Client: The target is a SLAP domain-containing protein from Bacillaceae, possibly a single domain of it: MNHKLMFEPSWQKAISPIDRKSITDIFENSTPVQNRVIYTQIRAAMNHRGALLAMVLVQNGTEEAFSIQDLTLQYEERGRGVVAQNSFNLPEIITEANTSMPWTFVFPKSSINQRPLLKDWTVTDSKKSNPFQFDR

The starting design is a 79-residue minibinder: NEEEENPFGSFGMQLFVLQQVFIQIMSDFIKEFKKENGRYPTFEEAKKAAEKFLDDHVLPEQKELRKELMKFFKKLWNQ

This is the structural model for those sequences.
């Protein structure tokens, strides 16, 4: 299976070589999961309004295009459980089959239950989507 | 501290991240606006929301970043 790293076209002009290499290194050291979509950490930060911005590598290990539709994600930190959870519906944002793409998910201040430490974090789909299962 | 102020690095990375955040926030705004008002927002109503986004996510001294994000808003509005 030939899994690719893709950058959204408008971003390819703006990304520095250092940032591109940083994300490429994360991709090369990552392990996509066959028949699942996972969210491998890249970088997280808080903005000045207290929102959490989690940049992840969306890794689509399925044979179908993945769109950000009805997606509920949990941001969790080791030893602290789920720190934030939010739902996203951006169906125009598509990650092709067997493709990884960077994307930044926003967790508003209201969706955060304790101050993030921005260390040892993971993002997971709270519904644990399965391509052959539509109802959970 | 530069790392604390701009944890995403370069101007291009920061602009890209904020464009992605902007899409998410404006999508939520449009959904809530339609739910409350029974119609889609006008350009001026959406522009007011975009300006609020800039006030909330971009520091006043980051003028080039604000300019590029407003340009991005207008591009999205016109598809």
């Amino acid at each position: 299976m030939n899994h690719k790293l893709m950058f959204e076209p408008s971003w390819q002009k703006a990304i520095s070589p250092i940032d591109r290499k940083s994300i490429t290194d994360i991709f090369e050291n990552s392990t996509p999961v066959q028949n699942r979509v996972i969210y491998t950490q890249i970088r997280a930060a808080m903005n000045h309004r207290g929102a959490l911005l989690a940049m992840v590598l969306v890794q689509n290990g399925t044979e179908e295009a993945f769109s950000i539709q009805d997606l509920t994600l949990q941001y969790e930190e080791r030893g602290r459980g789920v720190v934030a959870q939010n739902s996203f519906n951006l169906p125009e944002i598509i990650t092709e089959a067997n493709t990884s793409m960077p994307w930044t998910f926003v967790f508003p201040k209201s969706s955060i239950n304790q101050r993030p430490l921005l260390k040892d974090w993971t993002v997971t789909d709270s519904k644990k989507s399965n391509p052959f299962q539509f109802d959970r | 501290n530069e790392e604390e102020e701009n944890p995403f690095g370069s101007f291009g990375m920061q602009l890209f991240v904020l464009q992605q955040v902007f899409i998410q926030i404006m999508s939520d705004f449009i959904k809530e606006f339609k739910k409350e008002n029974g119609r889609y927002p006008t350009f001026e109503e959406a522009k007011k929301a975009a300006e609020k986004f800039l006030d909330d996510h971009v520091l006043p001294e980051q003028k080039e970043l604000r300019k590029e994000l407003m340009k991005f808003f207008k591009k999205l509005w016109n598809q």

Where do they meet?

Consultant: The binder's first helix lies across target strands bearing Leu53, Met55, Trp103, Thr104 and Val106, beside the target's helical Trp11 and Asp19. The binder's opening loop reaches target Arg43 and Ala45, and its second helix meets target Asn47, His48 and Arg49. All structures and binding effects here are model predictions, not experimental findings. Each step edits the incumbent, the best binder so far.

Client: What comes of V17I with V58H?

Consultant: The pair is disfavored by the calculation. Binder Val17, in the first helix, rests against target Thr104, while loop residue Val58 only grazes target His48. The variant cannot be placed reliably. Both side chains grow, so crowding is possible, but neither can be singled out.

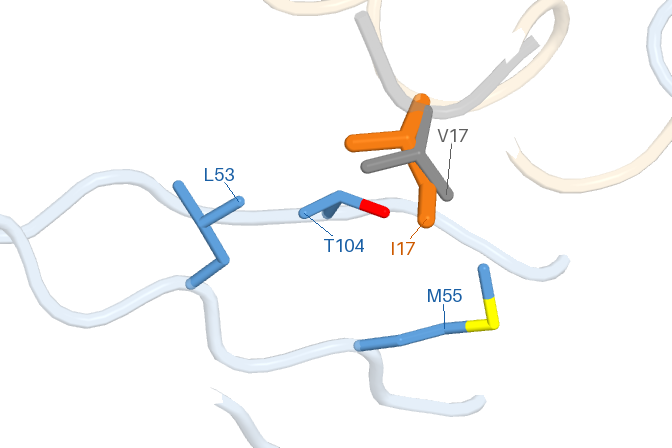
V17I near target Leu53, Met55 and Thr104, with the old side chain gray, the new one orange and target residues blue. Each close-up shows one of several predicted models, with close polar atoms joined by dashes; the text follows the consensus of the predictions, so the two can differ.

Client: And H57Q, in the second helix?

Consultant: It makes no appreciable predicted difference, so the incumbent stays. Binder His57 lies against target Asn47 and hydrogen-bonds to it. Glutamine merely brushes that area, and binder Asp55 loses its backbone bond to target His48. Those bonds appear to be dispensable here.

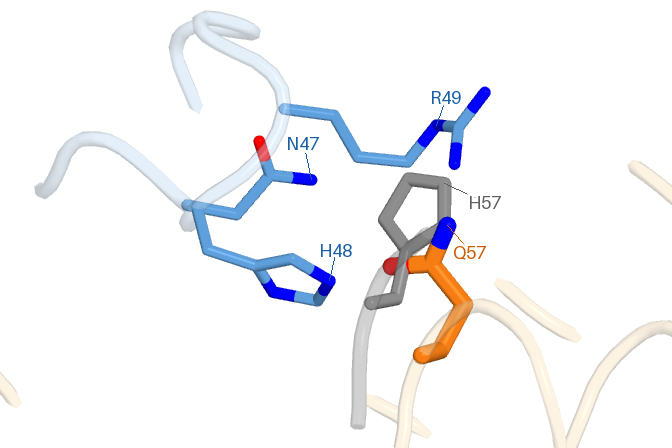
H57Q beside target Asn47, His48 and Arg49.

Client: How about P7D, Q20W and S27K together?

Consultant: That is a large predicted loss, with no dependable binding arrangement. Binder Pro7 sits against target Ala45, Gln20 contacts target Trp103 and hydrogen-bonds to Thr104, and Ser27 skims target Asn89 and Leu90. Bulky tryptophan may not fit in the glutamine's place, though either new charge could also contribute.

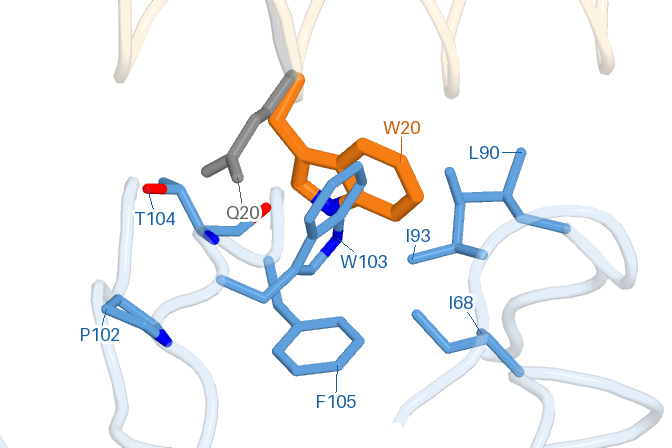
Q20W, laid onto the earlier design's pose, near target Pro102, Trp103 and Thr104.

Client: What does F16N do?

Consultant: It underperforms in silico. Binder Phe16, in the first helix, nestles against target Trp11 and Met55, and with asparagine the docking becomes uncertain. A small polar amide is probably a poor cover for those hydrophobic side chains.

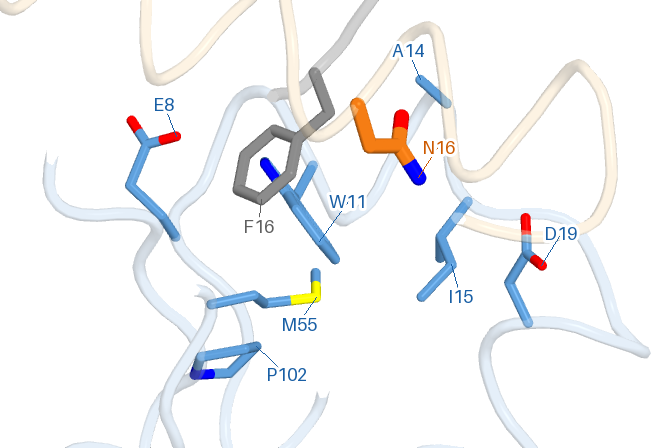
F16N near target Trp11, Met55 and Pro102.

Client: Suppose we combine F8D and I23L.

Consultant: The result is a poorer predicted binder, with no settled placement. Binder Phe8 lies against target Arg43, Ala45 and Leu53, its backbone bonding to Arg43. Binder Ile23 hardly reaches target Leu90 and Trp103. Losing the ring is the likelier cause, but the edits are not separated.

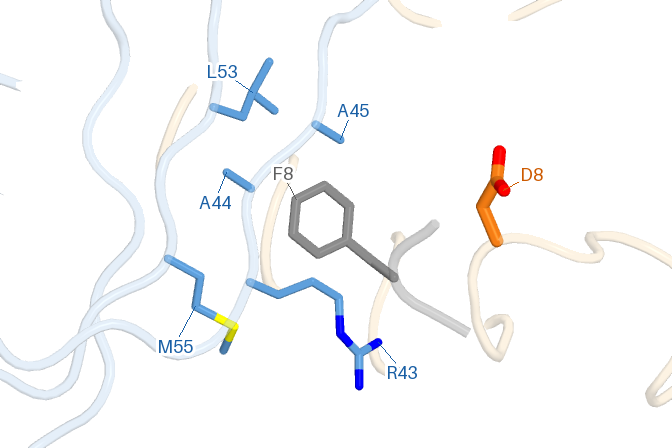
F8D, laid onto the earlier design's pose, near target Arg43, Ala45 and Leu53.

Client: And I23V alone?

Consultant: It is level with the incumbent by the score and is not kept. Valine trades glancing contacts for a firmer one with target Trp11. Binder Phe16, Val17 and Gln20 also pick up target Pro102, Met55 and Trp11, respectively, so added contacts need not improve a prediction.

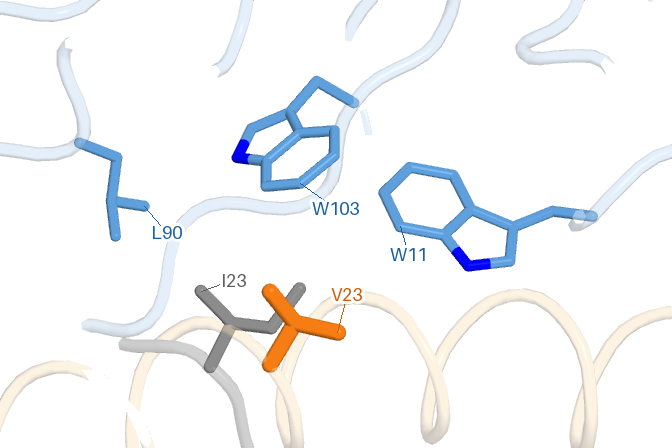
I23V near target Trp11, Leu90 and Trp103.

Client: What about G9A, I23R and S27L?

Consultant: The calculation disfavors them and yields no trustworthy arrangement. The original residues are all marginal: binder Gly9 by target Arg43, Ile23 by target Leu90 and Trp103, and Ser27 by target Asn89 and Leu90. Lost loop flexibility, a charge near hydrophobic groups or extra bulk could each be responsible.

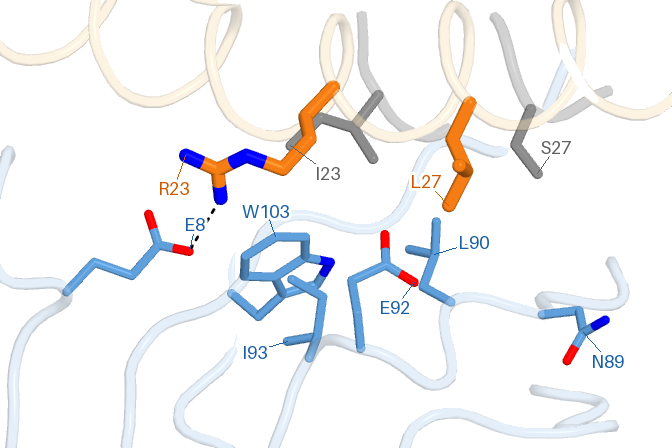
I23R and S27L near target Asn89, Leu90 and Trp103.

Client: How does F16D fare?

Consultant: It is far inferior by the score, and its position on the target is unresolved. Like asparagine, aspartate removes the ring that meets target Trp11 and Met55. It also brings a charge that is costly to bury, which may explain the steeper decline.

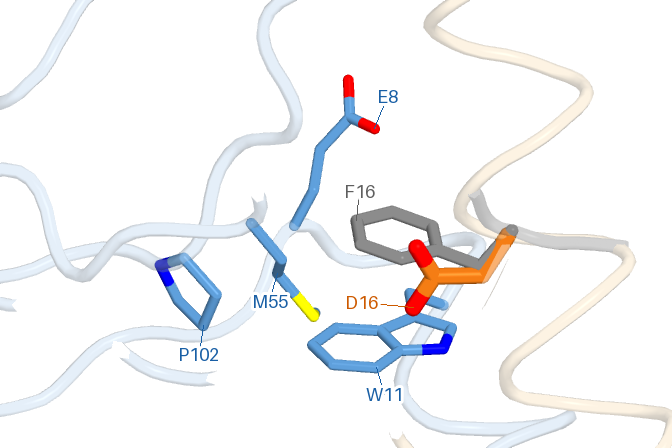
F16D, laid onto the earlier design's pose, near target Glu8, Trp11 and Met55.

Client: What happens with Q24K?

Consultant: A predicted loss. Binder Gln24, in the first helix, fits against target Phe88, Leu90 and Val106 and hydrogen-bonds to the backbone of Thr104 and Val106. The lysine variant has no reliable fit. An amide both donates and accepts hydrogen bonds, whereas lysine only donates and would put a charge in hydrophobic surroundings.

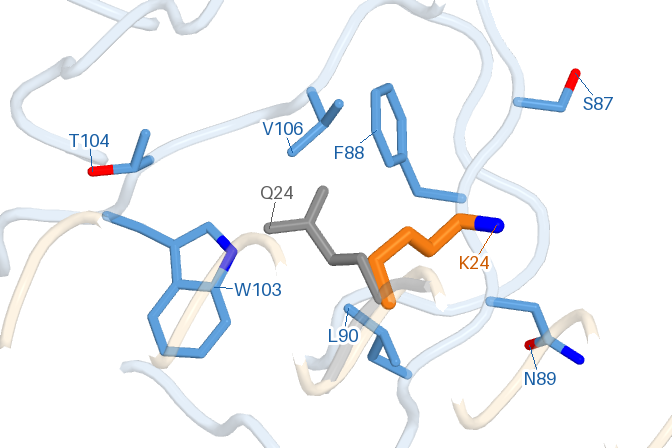
Q24K, laid onto the earlier design's pose, near target Phe88, Leu90, Thr104 and Val106.

Client: And G12T with Q24R?

Consultant: They underperform badly in silico, leaving the docking in doubt. Binder Gly12 sits lightly by target Trp11 and Ala14, where threonine adds bulk. Arginine may repeat lysine's mismatch at position 24, but its share of the loss is unknown.

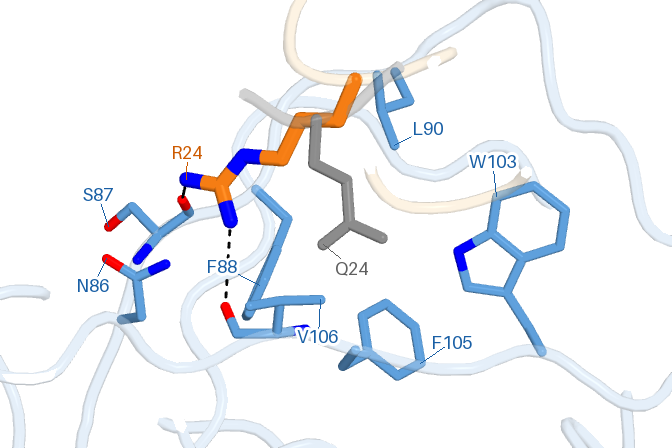
Q24R near target Phe88, Leu90 and Val106.

Client: Where do Q20P and H57Y leave us?

Consultant: About even in silico, so the incumbent stands. Proline contacts target Trp11, Trp103 and Thr104 but forfeits the glutamine's hydrogen bonds, and binder Gln24 loses its bond to target Thr104. Tyrosine gives up the bond to target Asn47, stays against it and reaches Leu53. Binder Leu15 and Phe16 gain contacts too, so opposing effects might cancel.

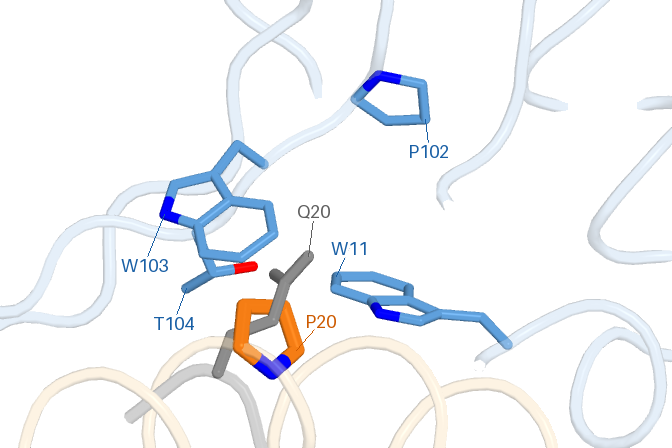
Q20P near target Trp11, Trp103 and Thr104.

Client: What does H57F give?

Consultant: A predicted gain, making it the new incumbent. Phenylalanine cannot form the histidine's hydrogen bond to target Asn47, but it leans on that residue and extends to Leu53 and Val106. Binder Asp56 also gains a backbone bond to target Asn47. The nonpolar ring seems to suit this hydrophobic patch.

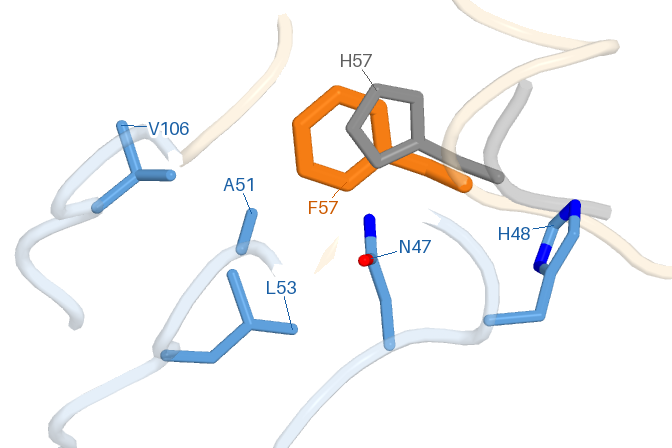
H57F near target Asn47, Leu53 and Val106.

Client: From there, how about E4Q with F57T?

Consultant: That variant is inferior by the score. Binder position 4 has no persistent target contact either way. Threonine only brushes target His48, abandoning the ring's contacts, and binder Asp56 loses its bond to target Asn47. The shorter reach is the likely cause, though it is not isolated.

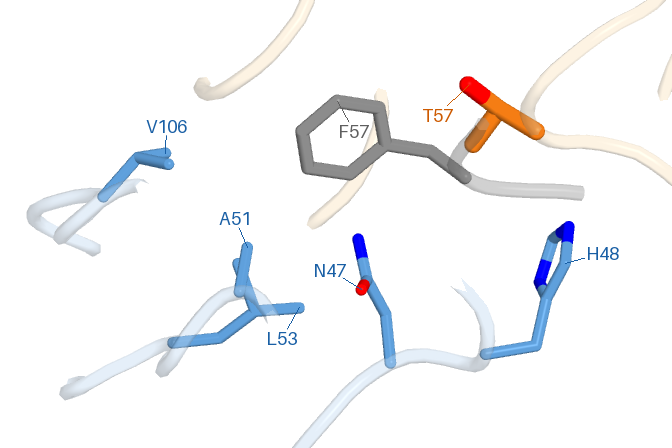
F57T near target Asn47, His48, Leu53 and Val106.

Client: And K31Q with E36K, both in the first helix?

Consultant: The pair is favored by the calculation and carries forward alongside Phe57. Binder position 31 grazes target Asn89 before and after, and position 36 makes no lasting target contact. The contacts do not explain the improvement.

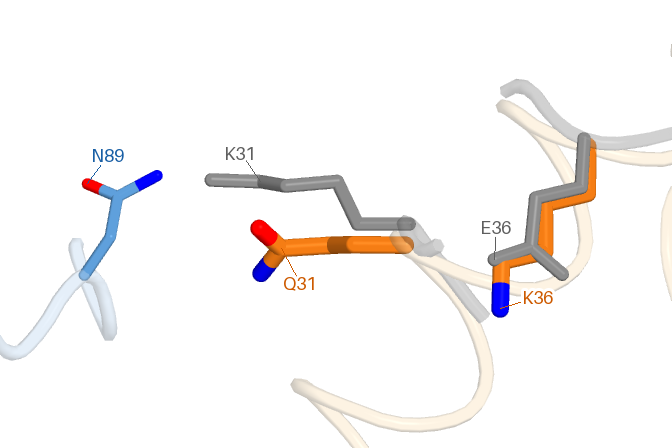
K31Q and E36K, with target Asn89.

Client: What about E51K with F57H?

Consultant: It underperforms the incumbent in silico. Binder position 51, in the second helix, stays clear of the target. Histidine restores the hydrogen bond to target Asn47 but loses Leu53 and Val106. That agrees with the earlier preference for phenylalanine, although E51K may contribute.

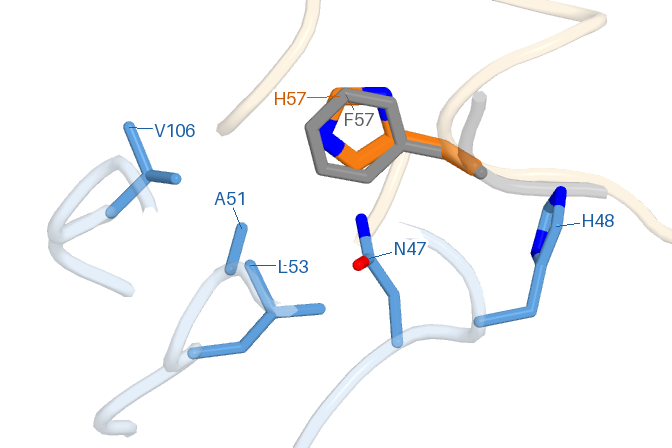
F57H near target Asn47, Leu53 and Val106.

Client: How does F57E compare?

Consultant: It is a poorer predicted binder. Glutamate hydrogen-bonds to target Asn47 and forms a salt bridge with Arg49, but the ring's contacts vanish and binder Val21 loses touch with target Thr104. Polar pairings, which compete with water, apparently cannot replace the hydrophobic contact.

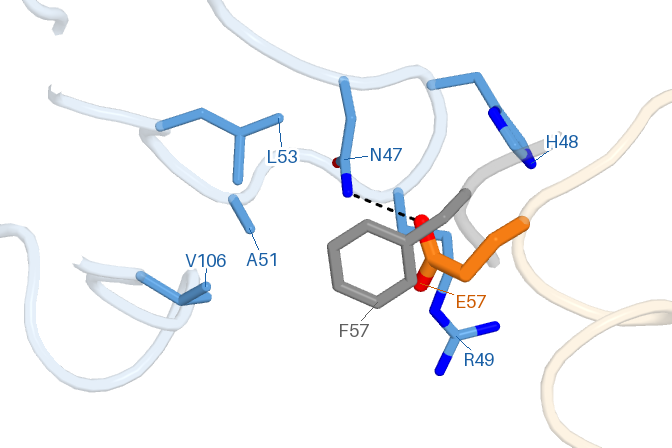
F57E near target Asn47, Arg49, Leu53 and Val106.

Client: What is the effect of I23W?

Consultant: The calculation disfavors it. Where isoleucine makes only light contact, tryptophan presses against target Trp11, Leu90, Glu92 and Ile93. However, binder Gln24 gains target Trp103 while losing its contact and hydrogen bond with Val106, and binder Phe8 leaves target Leu53. The large ring may nudge the binder out of its seat.

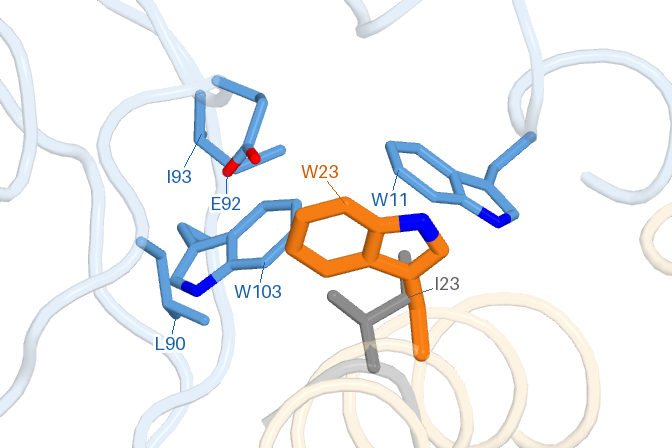
I23W near target Trp11, Leu90, Glu92 and Ile93.

Client: And S10P, in the opening loop?

Consultant: It brings a large predicted loss, with no credible placement. Binder Ser10 hydrogen-bonds to target Asp19 just ahead of the first helix. Proline has neither a hydroxyl nor a backbone NH to donate, and it restricts the loop, so both bonding and shape may suffer.

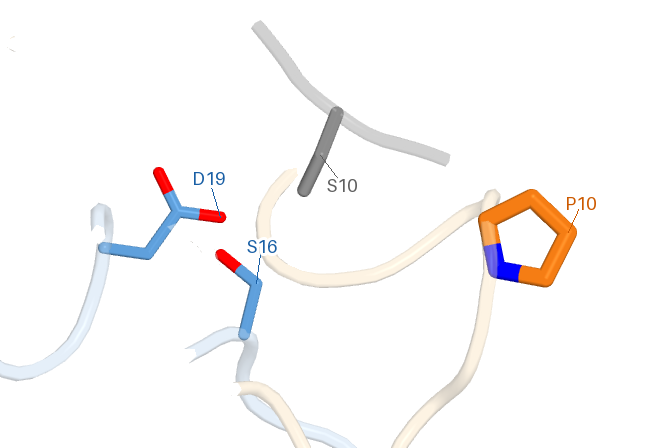
S10P, laid onto the earlier design's pose, near target Ser16 and Asp19.

Client: What about V21A, F22M and K47E?

Consultant: Together they are far superior by the score and become the incumbent. Binder Val21 rests on target Leu53, Thr104 and Val106, whereas alanine just skims Leu53 and Val106. Binder positions 22 and 47 have no steady target contact before or after. Binder Gln19 gains a hydrogen bond to target Trp11, and binder Gln20 and Ile23 settle against target Thr104 and Trp103, respectively, while binder Phe8 loses target Leu53 and Met55. A smaller residue may let the helix sit closer, but no edit can take the credit alone.

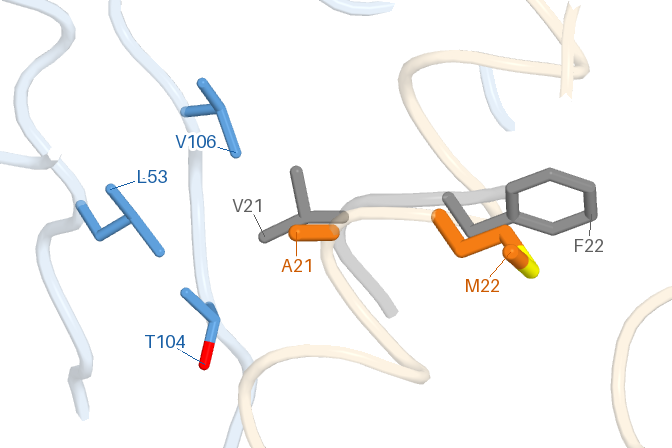
V21A and F22M, with target Leu53, Thr104 and Val106.

Client: Which design is best overall?

Consultant: That one, a far better predicted binder than the start, with a confidently modelled interface. It carries V21A, F22M, K31Q, E36K, K47E and H57F: NEEEENPFGSFGMQLFVLQQAMIQIMSDFIQEFKKKNGRYPTFEEAEKAAEKFLDDFVLPEQKELRKELMKFFKKLWNQ

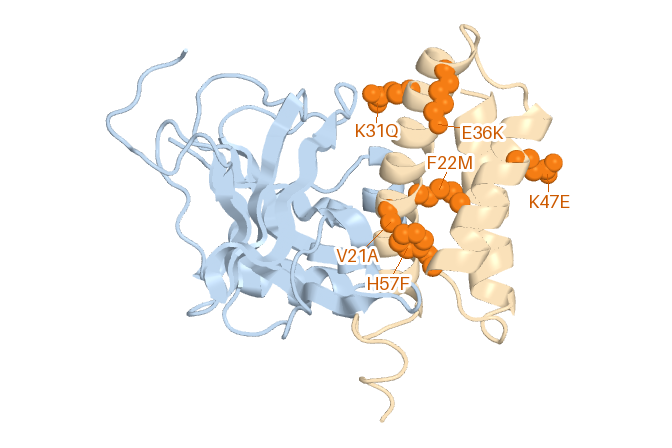
The final complex, with the target pale blue, the binder pale orange and side chains that differ from the start as orange spheres.

Client: So what does this target want from a binder?

Consultant: The predictions favor phenylalanine at binder position 16, against target Trp11 and Met55, and at 57, against target Asn47, Leu53 and Val106. They favor neutral Gln24, bonded to the target's strand backbone, and Ser10, bonded to target Asp19. Binder Phe8 by target Arg43 and Gln20 by target Thr104 also carry the modelled interface, though neither is edited alone, and proline at 20 is tolerated alongside H57Y. Position 23 suits a modest hydrophobic residue such as isoleucine or valine. Alanine at 21 is favored as part of its combination.

They argue against small polar or acidic residues at 16, positive charge at 24, proline at 10, tryptophan at 23, and giving up the ring at 57 for a hydrogen bond or salt bridge.